Engineer: The target is a DUF982 domain-containing protein from Alphaproteobacteria, and the binder is an antibody Fv, numbered sequentially along each chain.

The target sequence is: MIEIYWGSPLTLVISEDGDTKKFTTIEQAYYWLNKKWPVTDKARDRAIELIDAAMNCLAPVSAARLAFVSAARTAGFIPDYDLVEVSPGV

The starting design is: VH: QVQLVQSGAEVKKPGASVKVSCKASGYDLEDFQLHWVRQAPGQGLEWMGYIMPLSGRAKYAQNFQDRVTMTRDTSISTAYMELSRLRSDDTAVYYCARRDIMSLTFAFDYWGQGTTVTVSS VL: DIVMSQSPSSLSASVGDRVTITCKSSQSLYNPNVEKNLLAWYQQKPGKSPKLLIYWASTRESGVPDRFSGSGSGTDFTLTISSLQPEDFATYYCQQGAGPITFGQGTKLEIK

Predicted starting complex, target first:
């Protein structure tokens, strides 16, 4: 397998103008966390760590996805409603 | 303009190693995966693996897993493929080729010019 | 690994002819996460590197003439050249991206 899929693609709203970016593989998320991320915070670093671990079969892909969603929130992105609008207060 | 420029032709004896370079210009090496594909004389194309220059991680085709190493030096926008324990059937033209990480085409839009490696006694 | 079978192995044609080349895969190339068939076509002239023509089975690469078209889905794919030009005499390869990369064995297109 060339790249790793993490379930259904995740879409983020990435600008105040409503621009979106779709993430289908953990490699795409890794690229964006390293090259396009607007902040350098602990959530970003954790997401990179878990995605790298998942690429090496050392962590579940589901954990990497959750860490990416958490990093997206702290970076000010708005995750896809059909995957993220489960419970904002939880 | 995008270019992938490879090192010159090599003649090697069986048992030796070869290291082929691929220098990228006109784009950021870290934005693409870099794949290696070879073509024996009169034969088709055989995929050898890839490196992701951003991370330095490589994945190798099963047939090459124990003999190939792919590396890069992002400071000079150059990737390398090293094939060890050469045999006469490793005689081929070796290509580097890029794939956009974000596009999901799984296809190679630019190729190097190729490096001829001849393995003979 | 996914086996790619091209036919014919070689083909003679005249300038202006309509040419079709087929490619069959040992398993489906459709990827539901990408929503595309992960199949590409390349042209290779003697002494030159391959040139990408088509990706996602039917999407033409930028700068490729519109006489080249791709079609098909699942396991059966076709490259069509609608009106053959002198510069189209080359070897053509299909390539799958659904698993570890594999290529068809090639189709040599020769002038009649």

Where does the antibody sit?

Analyst: It covers the target's N-terminal loop around I2, E3 and Y5, the stretch from K21 to T25, and a helical face from E27 to K35, with M55 nearby. The heavy chain supplies most of the interface. All structures and outcomes here are computed predictions, with no experimental test behind them.

Engineer: What does light G99Y do in CDR-L3?

Analyst: That variant is far less likely to bind, by the model. The glycine only grazes target I2, and with tyrosine the antibody has no reliable placement. A large ring may simply not fit there. The start remains our working design, the one each variant is compared with.

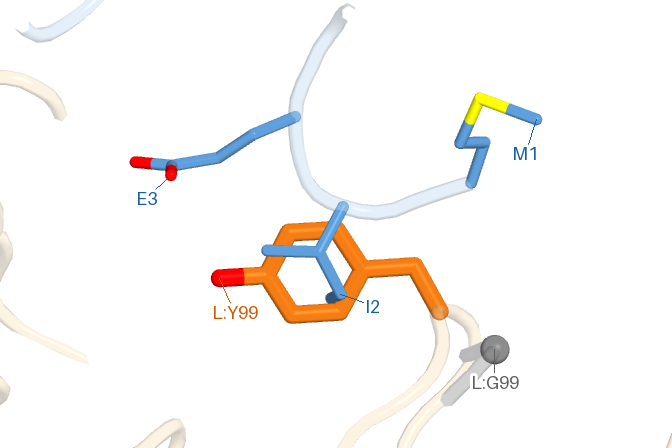
Light G99Y is laid onto the earlier pose near target M1, I2 and E3, with the old side chain gray, the new one orange and target residues blue. Throughout, dashed lines are the polar contacts of just the one model drawn; a bond that most other predictions lack is treated as absent in the text.

Engineer: And heavy I101R, in CDR-H3?

Analyst: It is expected to hurt badly. Isoleucine rests against target Y31, whereas the arginine variant yields no trustworthy complex. A long, charged side chain is probably a poor substitute for a hydrophobic one beside that ring.

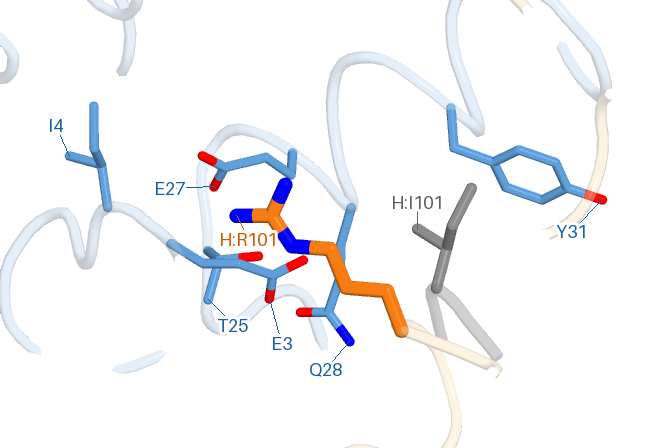
Heavy I101R is overlaid on the earlier pose beside target E3, E27, Q28 and Y31.

Engineer: How about light G99T?

Analyst: The model makes binding much less likely here too. Glycine's faint touch on target I2 gives way to an uncertain pose. Since threonine and tyrosine both fare poorly, I infer that the loop needs either the space glycine leaves or the backbone angles it allows.

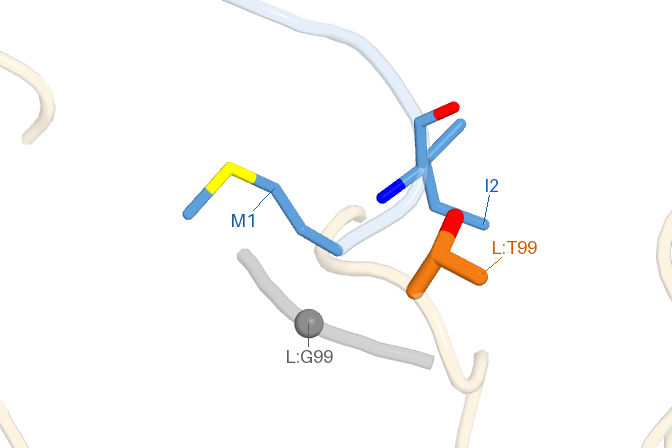
Light G99T is placed on the earlier pose next to target M1 and I2.

Engineer: What happens with heavy D31V in CDR-H1?

Analyst: This change is expected to hurt a great deal. The aspartate lies against target Y31, hydrogen-bonds to it and forms a salt bridge with target K35. Valine can supply neither polar interaction, which may be why no dependable pose emerges. The working design is still the start.

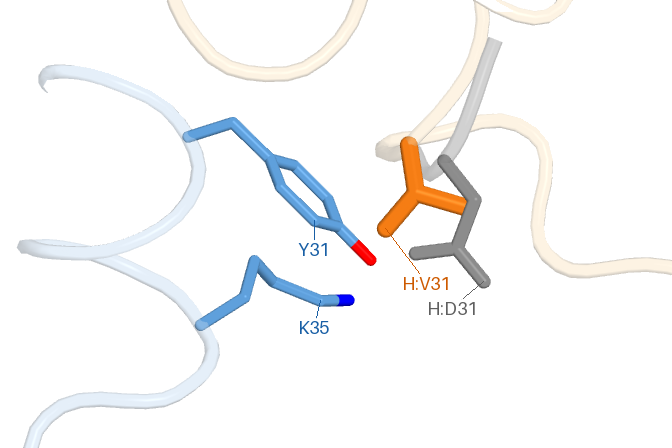
Heavy D31V is superimposed on the earlier pose with target Y31 and K35.

Engineer: What about heavy F106Y in CDR-H3?

Analyst: It is expected to help, and it enters the working design. Phenylalanine sits against target I2 and E3. Tyrosine keeps those contacts and adds hydrogen bonds to target E3 and Y5. The likely advantage is that its hydroxyl finds polar partners while the ring goes on filling the same space.

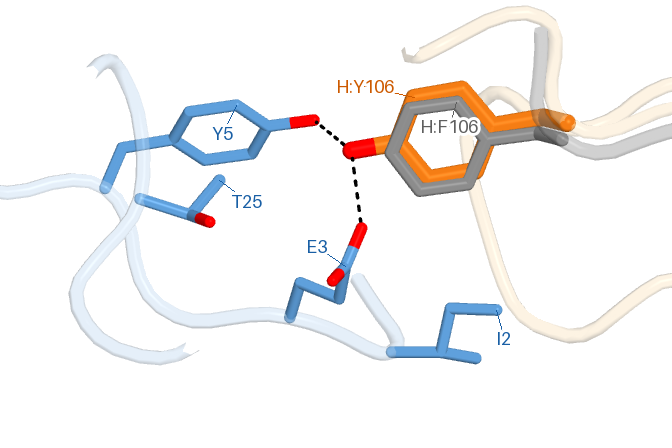
Heavy F106Y is shown with target I2, E3, Y5 and T25.

Engineer: Suppose heavy S55Y in CDR-H2 comes together with heavy M102Y in CDR-H3?

Analyst: By the model, that variant is far less likely to bind, so neither change stays. The serine touches target Y30. The methionine nestles among target K21, F23, Q28, Y31 and W32, and its backbone hydrogen-bonds to Q28. With both tyrosines, the antibody cannot be placed with confidence. Either ring might crowd the site, and this pairing cannot separate their effects.

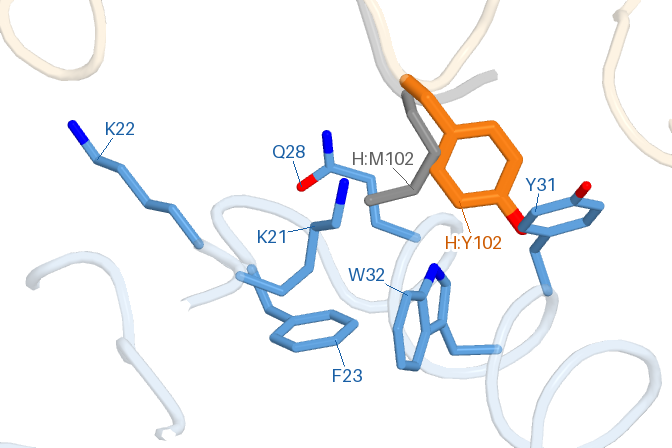
Heavy M102Y is laid onto the earlier pose among target K21, F23, Q28, Y31 and W32.

Engineer: And heavy M52F in CDR-H2 with light P32S in CDR-L1?

Analyst: Together they are expected to help, and both join the working design. Heavy M52 contacts target E27, while the phenylalanine meets target Y31, and heavy I101 picks up contact with E27. Light position 32 has no consistent target contact as either proline or serine. Aromatic packing against the helix is a plausible explanation, but neither change is seen alone, so the credit belongs to the pair.

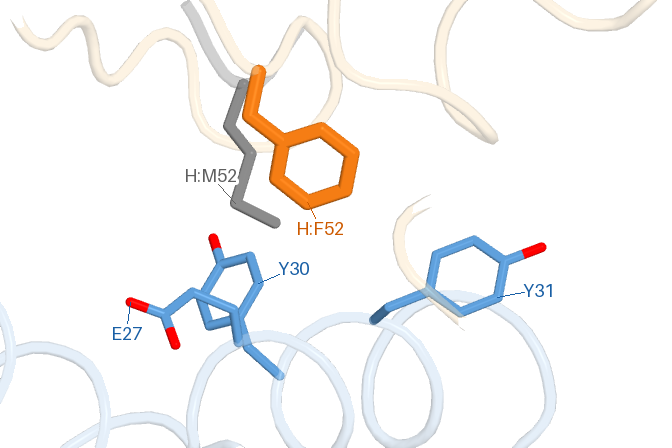
Heavy M52F appears with target E27, Y30 and Y31.

Engineer: How does heavy S55F fare?

Analyst: It is less likely to bind, by the model, so serine stays. The ring keeps serine's contact with target Y30 and reaches target Y31, but neighbouring heavy L54 loses its contact with Y30. The extra bulk seems to interfere with packing that is already in place.

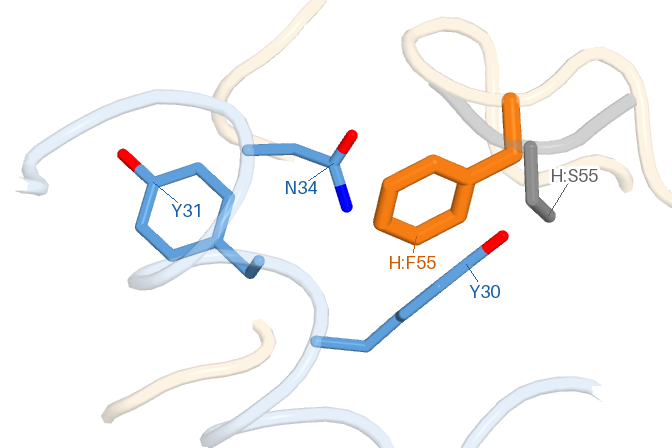
Heavy S55F is drawn beside target Y30, Y31 and N34.

Engineer: And heavy S55A?

Analyst: It is expected to make little difference and is not carried forward. Alanine touches target Y30 as serine does. Heavy F52 trades target Y31 for E27 and Y30, while heavy I101 trades target Y31 for Q28. This suggests that small size matters more at heavy position 55 than the hydroxyl does.

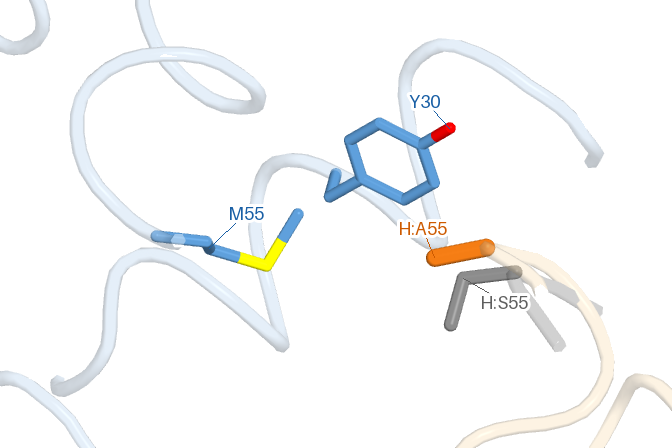
Heavy S55A is shown near target Y30 and M55.

Engineer: What does heavy L54F do, next door in CDR-H2?

Analyst: The model rates it much less likely to bind. Both side chains contact target Y30, Y31, N34 and K35, but the surroundings differ. Heavy S55 loses target Y30, heavy I101 loses target E27, and heavy Y106 no longer presses against target E3. The larger, rigid ring may shift how the whole antibody sits.

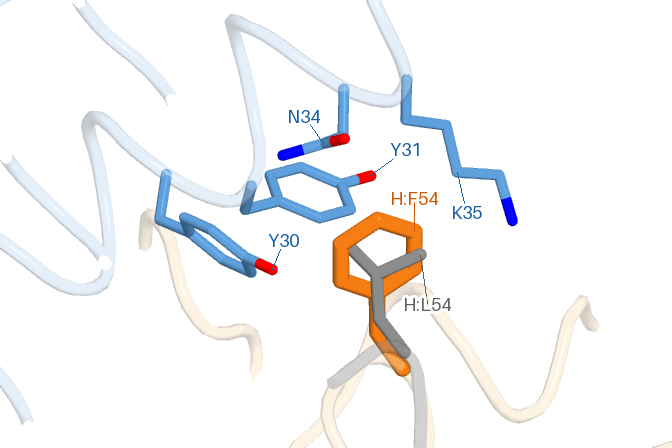
Heavy L54F appears against target Y30, Y31, N34 and K35.

Engineer: What if the change is heavy L54Q?

Analyst: That is also expected to hurt severely. Leucine's contacts along the target helix give way to a complex with no settled pose. Glutamine is similar in size but polar, so both variants together suggest a need for a nonpolar side chain of leucine's shape. Leucine stays.

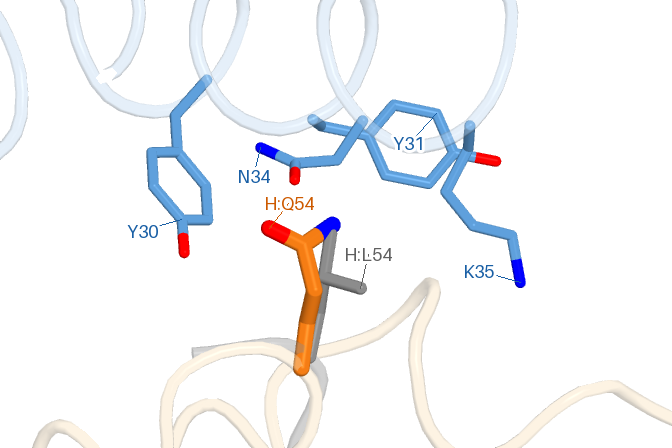
Heavy L54Q is overlaid on the earlier pose by target Y30, Y31, N34 and K35.

Engineer: Back in CDR-H3, how about heavy I101F?

Analyst: Binding is about as likely as before, by the model. Phenylalanine retains isoleucine's contacts with target E27 and Y31, without the backbone hydrogen bond to target Q28. Heavy F52 moves from target Y31 to E27 and Y30, and heavy R99 gains target I2. Meanwhile heavy M102 loses target W32, and heavy Y106 loses its packing with target E3. The gains and losses appear to cancel, and isoleucine is kept.

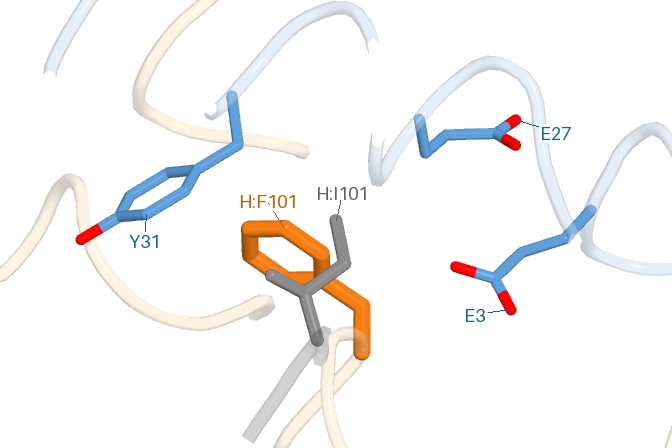
Heavy I101F is drawn with target E3, E27 and Y31.

Engineer: What comes of heavy M102D?

Analyst: It is expected to be roughly neutral, so the working design keeps methionine. That side chain lies against target K21, Q28, Y31 and W32. Aspartate keeps the Y31 contact and the backbone bond to Q28, adds a salt bridge and a backbone bond to K21, and hydrogen-bonds to Q28 and W32. Elsewhere, heavy Y50 loses its hydrogen bond to the backbone of target I2. The new polar bonds may only repay the lost interactions and the cost of stripping water from a charge.

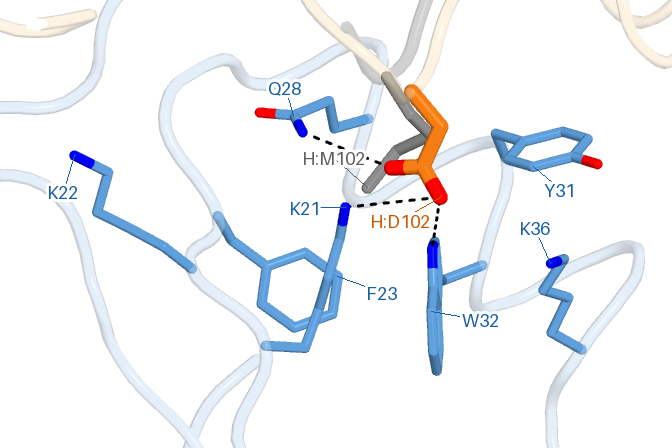
Heavy M102D is shown among target K21, F23, Q28, Y31 and W32.

Engineer: And heavy I101S?

Analyst: This one is expected to hurt and is left out. Isoleucine's contacts with target E27 and Y31 and its backbone bond to Q28 shrink to a faint brush with Q28. Light I101 gains contact with target I2, apparently without making up the loss. Serine is probably too small and polar to cover this part of the helix.

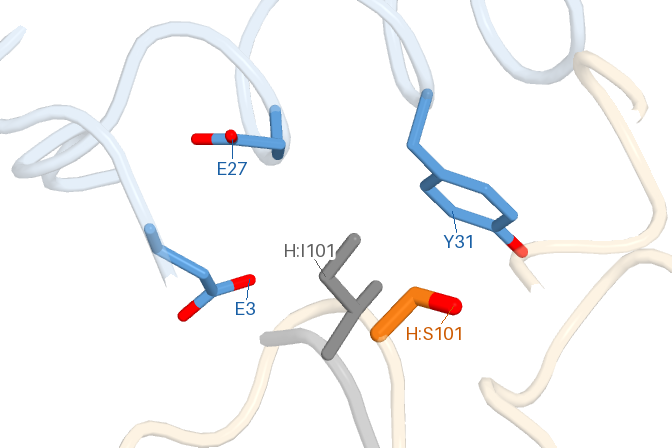
Heavy I101S appears near target E3, E27 and Y31.

Engineer: What about light P100W in CDR-L3?

Analyst: The variant is more likely to bind, by the model, and becomes the working design. Proline scarcely reaches target M1, whereas tryptophan lies against target I2. Heavy K59 also gains a hydrogen bond to the backbone of I2. The broad indole ring plausibly helps enclose that hydrophobic target side chain.

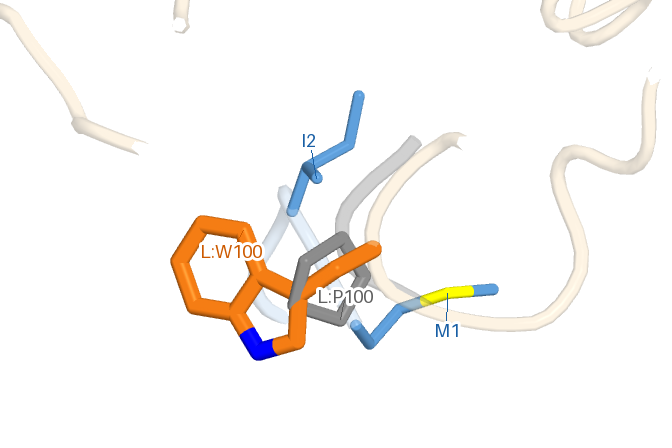
Light P100W is drawn beside target M1 and I2.

Engineer: How does heavy Q33F do in CDR-H1?

Analyst: It is expected to help, so it is carried forward. Glutamine's hydrogen bond to target E3 is replaced by a ring resting against target E3 and E27. Heavy F52 leaves target Y31 for E27, Y30 and M55, and heavy R57 loses a salt bridge with target D52. Glutamates have nonpolar carbons below their charged tips, and covering those may outweigh the lost polar bonds.

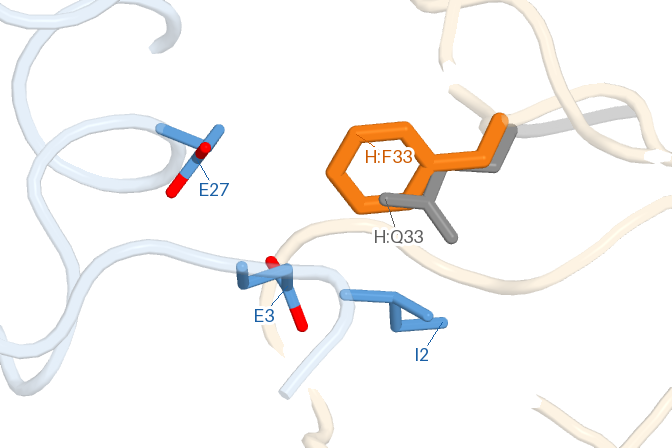
Heavy Q33F is shown with target I2, E3 and E27.

Engineer: And light I101L in CDR-L3?

Analyst: The model finds it about equally likely to bind, so isoleucine remains. Both residues contact target I2, and heavy R57 gains a contact with target N56. Either hydrophobic shape seems to serve.

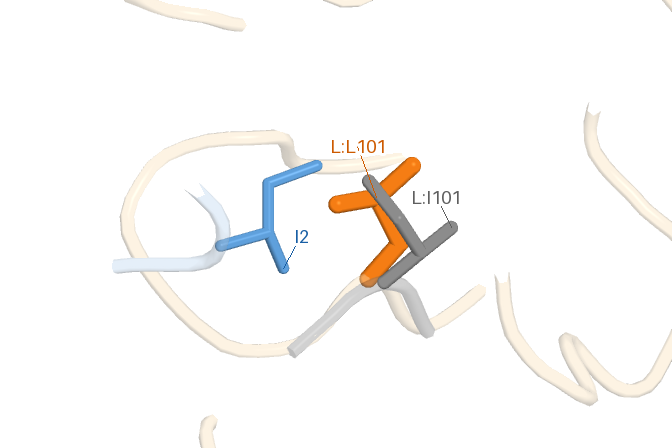
Light I101L appears next to target I2.

Engineer: Which design comes out best overall?

Analyst: The one carrying heavy Q33F, M52F and F106Y with light P32S and P100W. By the model, it is far more likely to bind than the start, and its interface is predicted with confidence.

Its sequence is: VH: QVQLVQSGAEVKKPGASVKVSCKASGYDLEDFFLHWVRQAPGQGLEWMGYIFPLSGRAKYAQNFQDRVTMTRDTSISTAYMELSRLRSDDTAVYYCARRDIMSLTYAFDYWGQGTTVTVSS VL: DIVMSQSPSSLSASVGDRVTITCKSSQSLYNSNVEKNLLAWYQQKPGKSPKLLIYWASTRESGVPDRFSGSGSGTDFTLTISSLQPEDFATYYCQQGAGWITFGQGTKLEIK

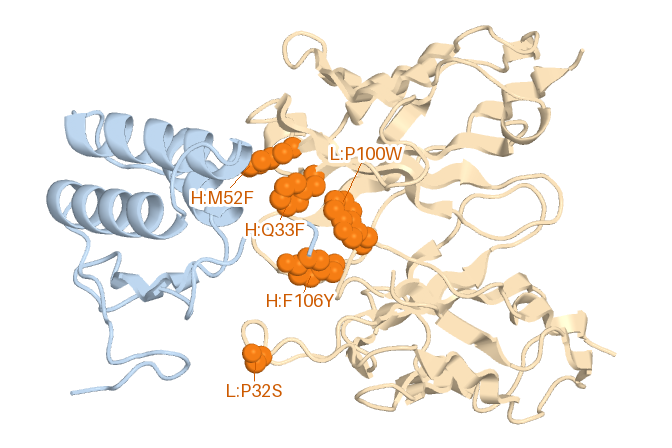
The whole final complex shows the target in pale blue and the binder in pale orange, with side chains that differ from the start as orange spheres.

Engineer: So what does this target want from a binder?

Analyst: At the target's N-terminal loop, the predictions favor hydrophobic cover for I2, supplied by heavy W47, Y50 and Y106, light W100, and isoleucine or leucine at light 101. Target E3 takes a salt bridge from heavy R99 and ring contact from heavy F33, while heavy Y106 hydrogen-bonds to both E3 and target Y5.

Along the helix, they favor aspartate at heavy 31, which joins heavy D28 and E30 in pairing with target K35. They also favor leucine at heavy 54, a small residue at heavy 55 and a sizeable hydrophobic one at heavy 101. Heavy 102 accepts either methionine's packing or aspartate's polar bonds. Heavy F52 is supported only in combination with light P32S.

The predictions argue against replacing light G99 with tyrosine or threonine, putting valine at heavy 31, phenylalanine or glutamine at heavy 54, a ring at heavy 55, or arginine or serine at heavy 101. Added bulk seems to pay where there is open target surface to cover, and to cost where it crowds neighbours that already fit.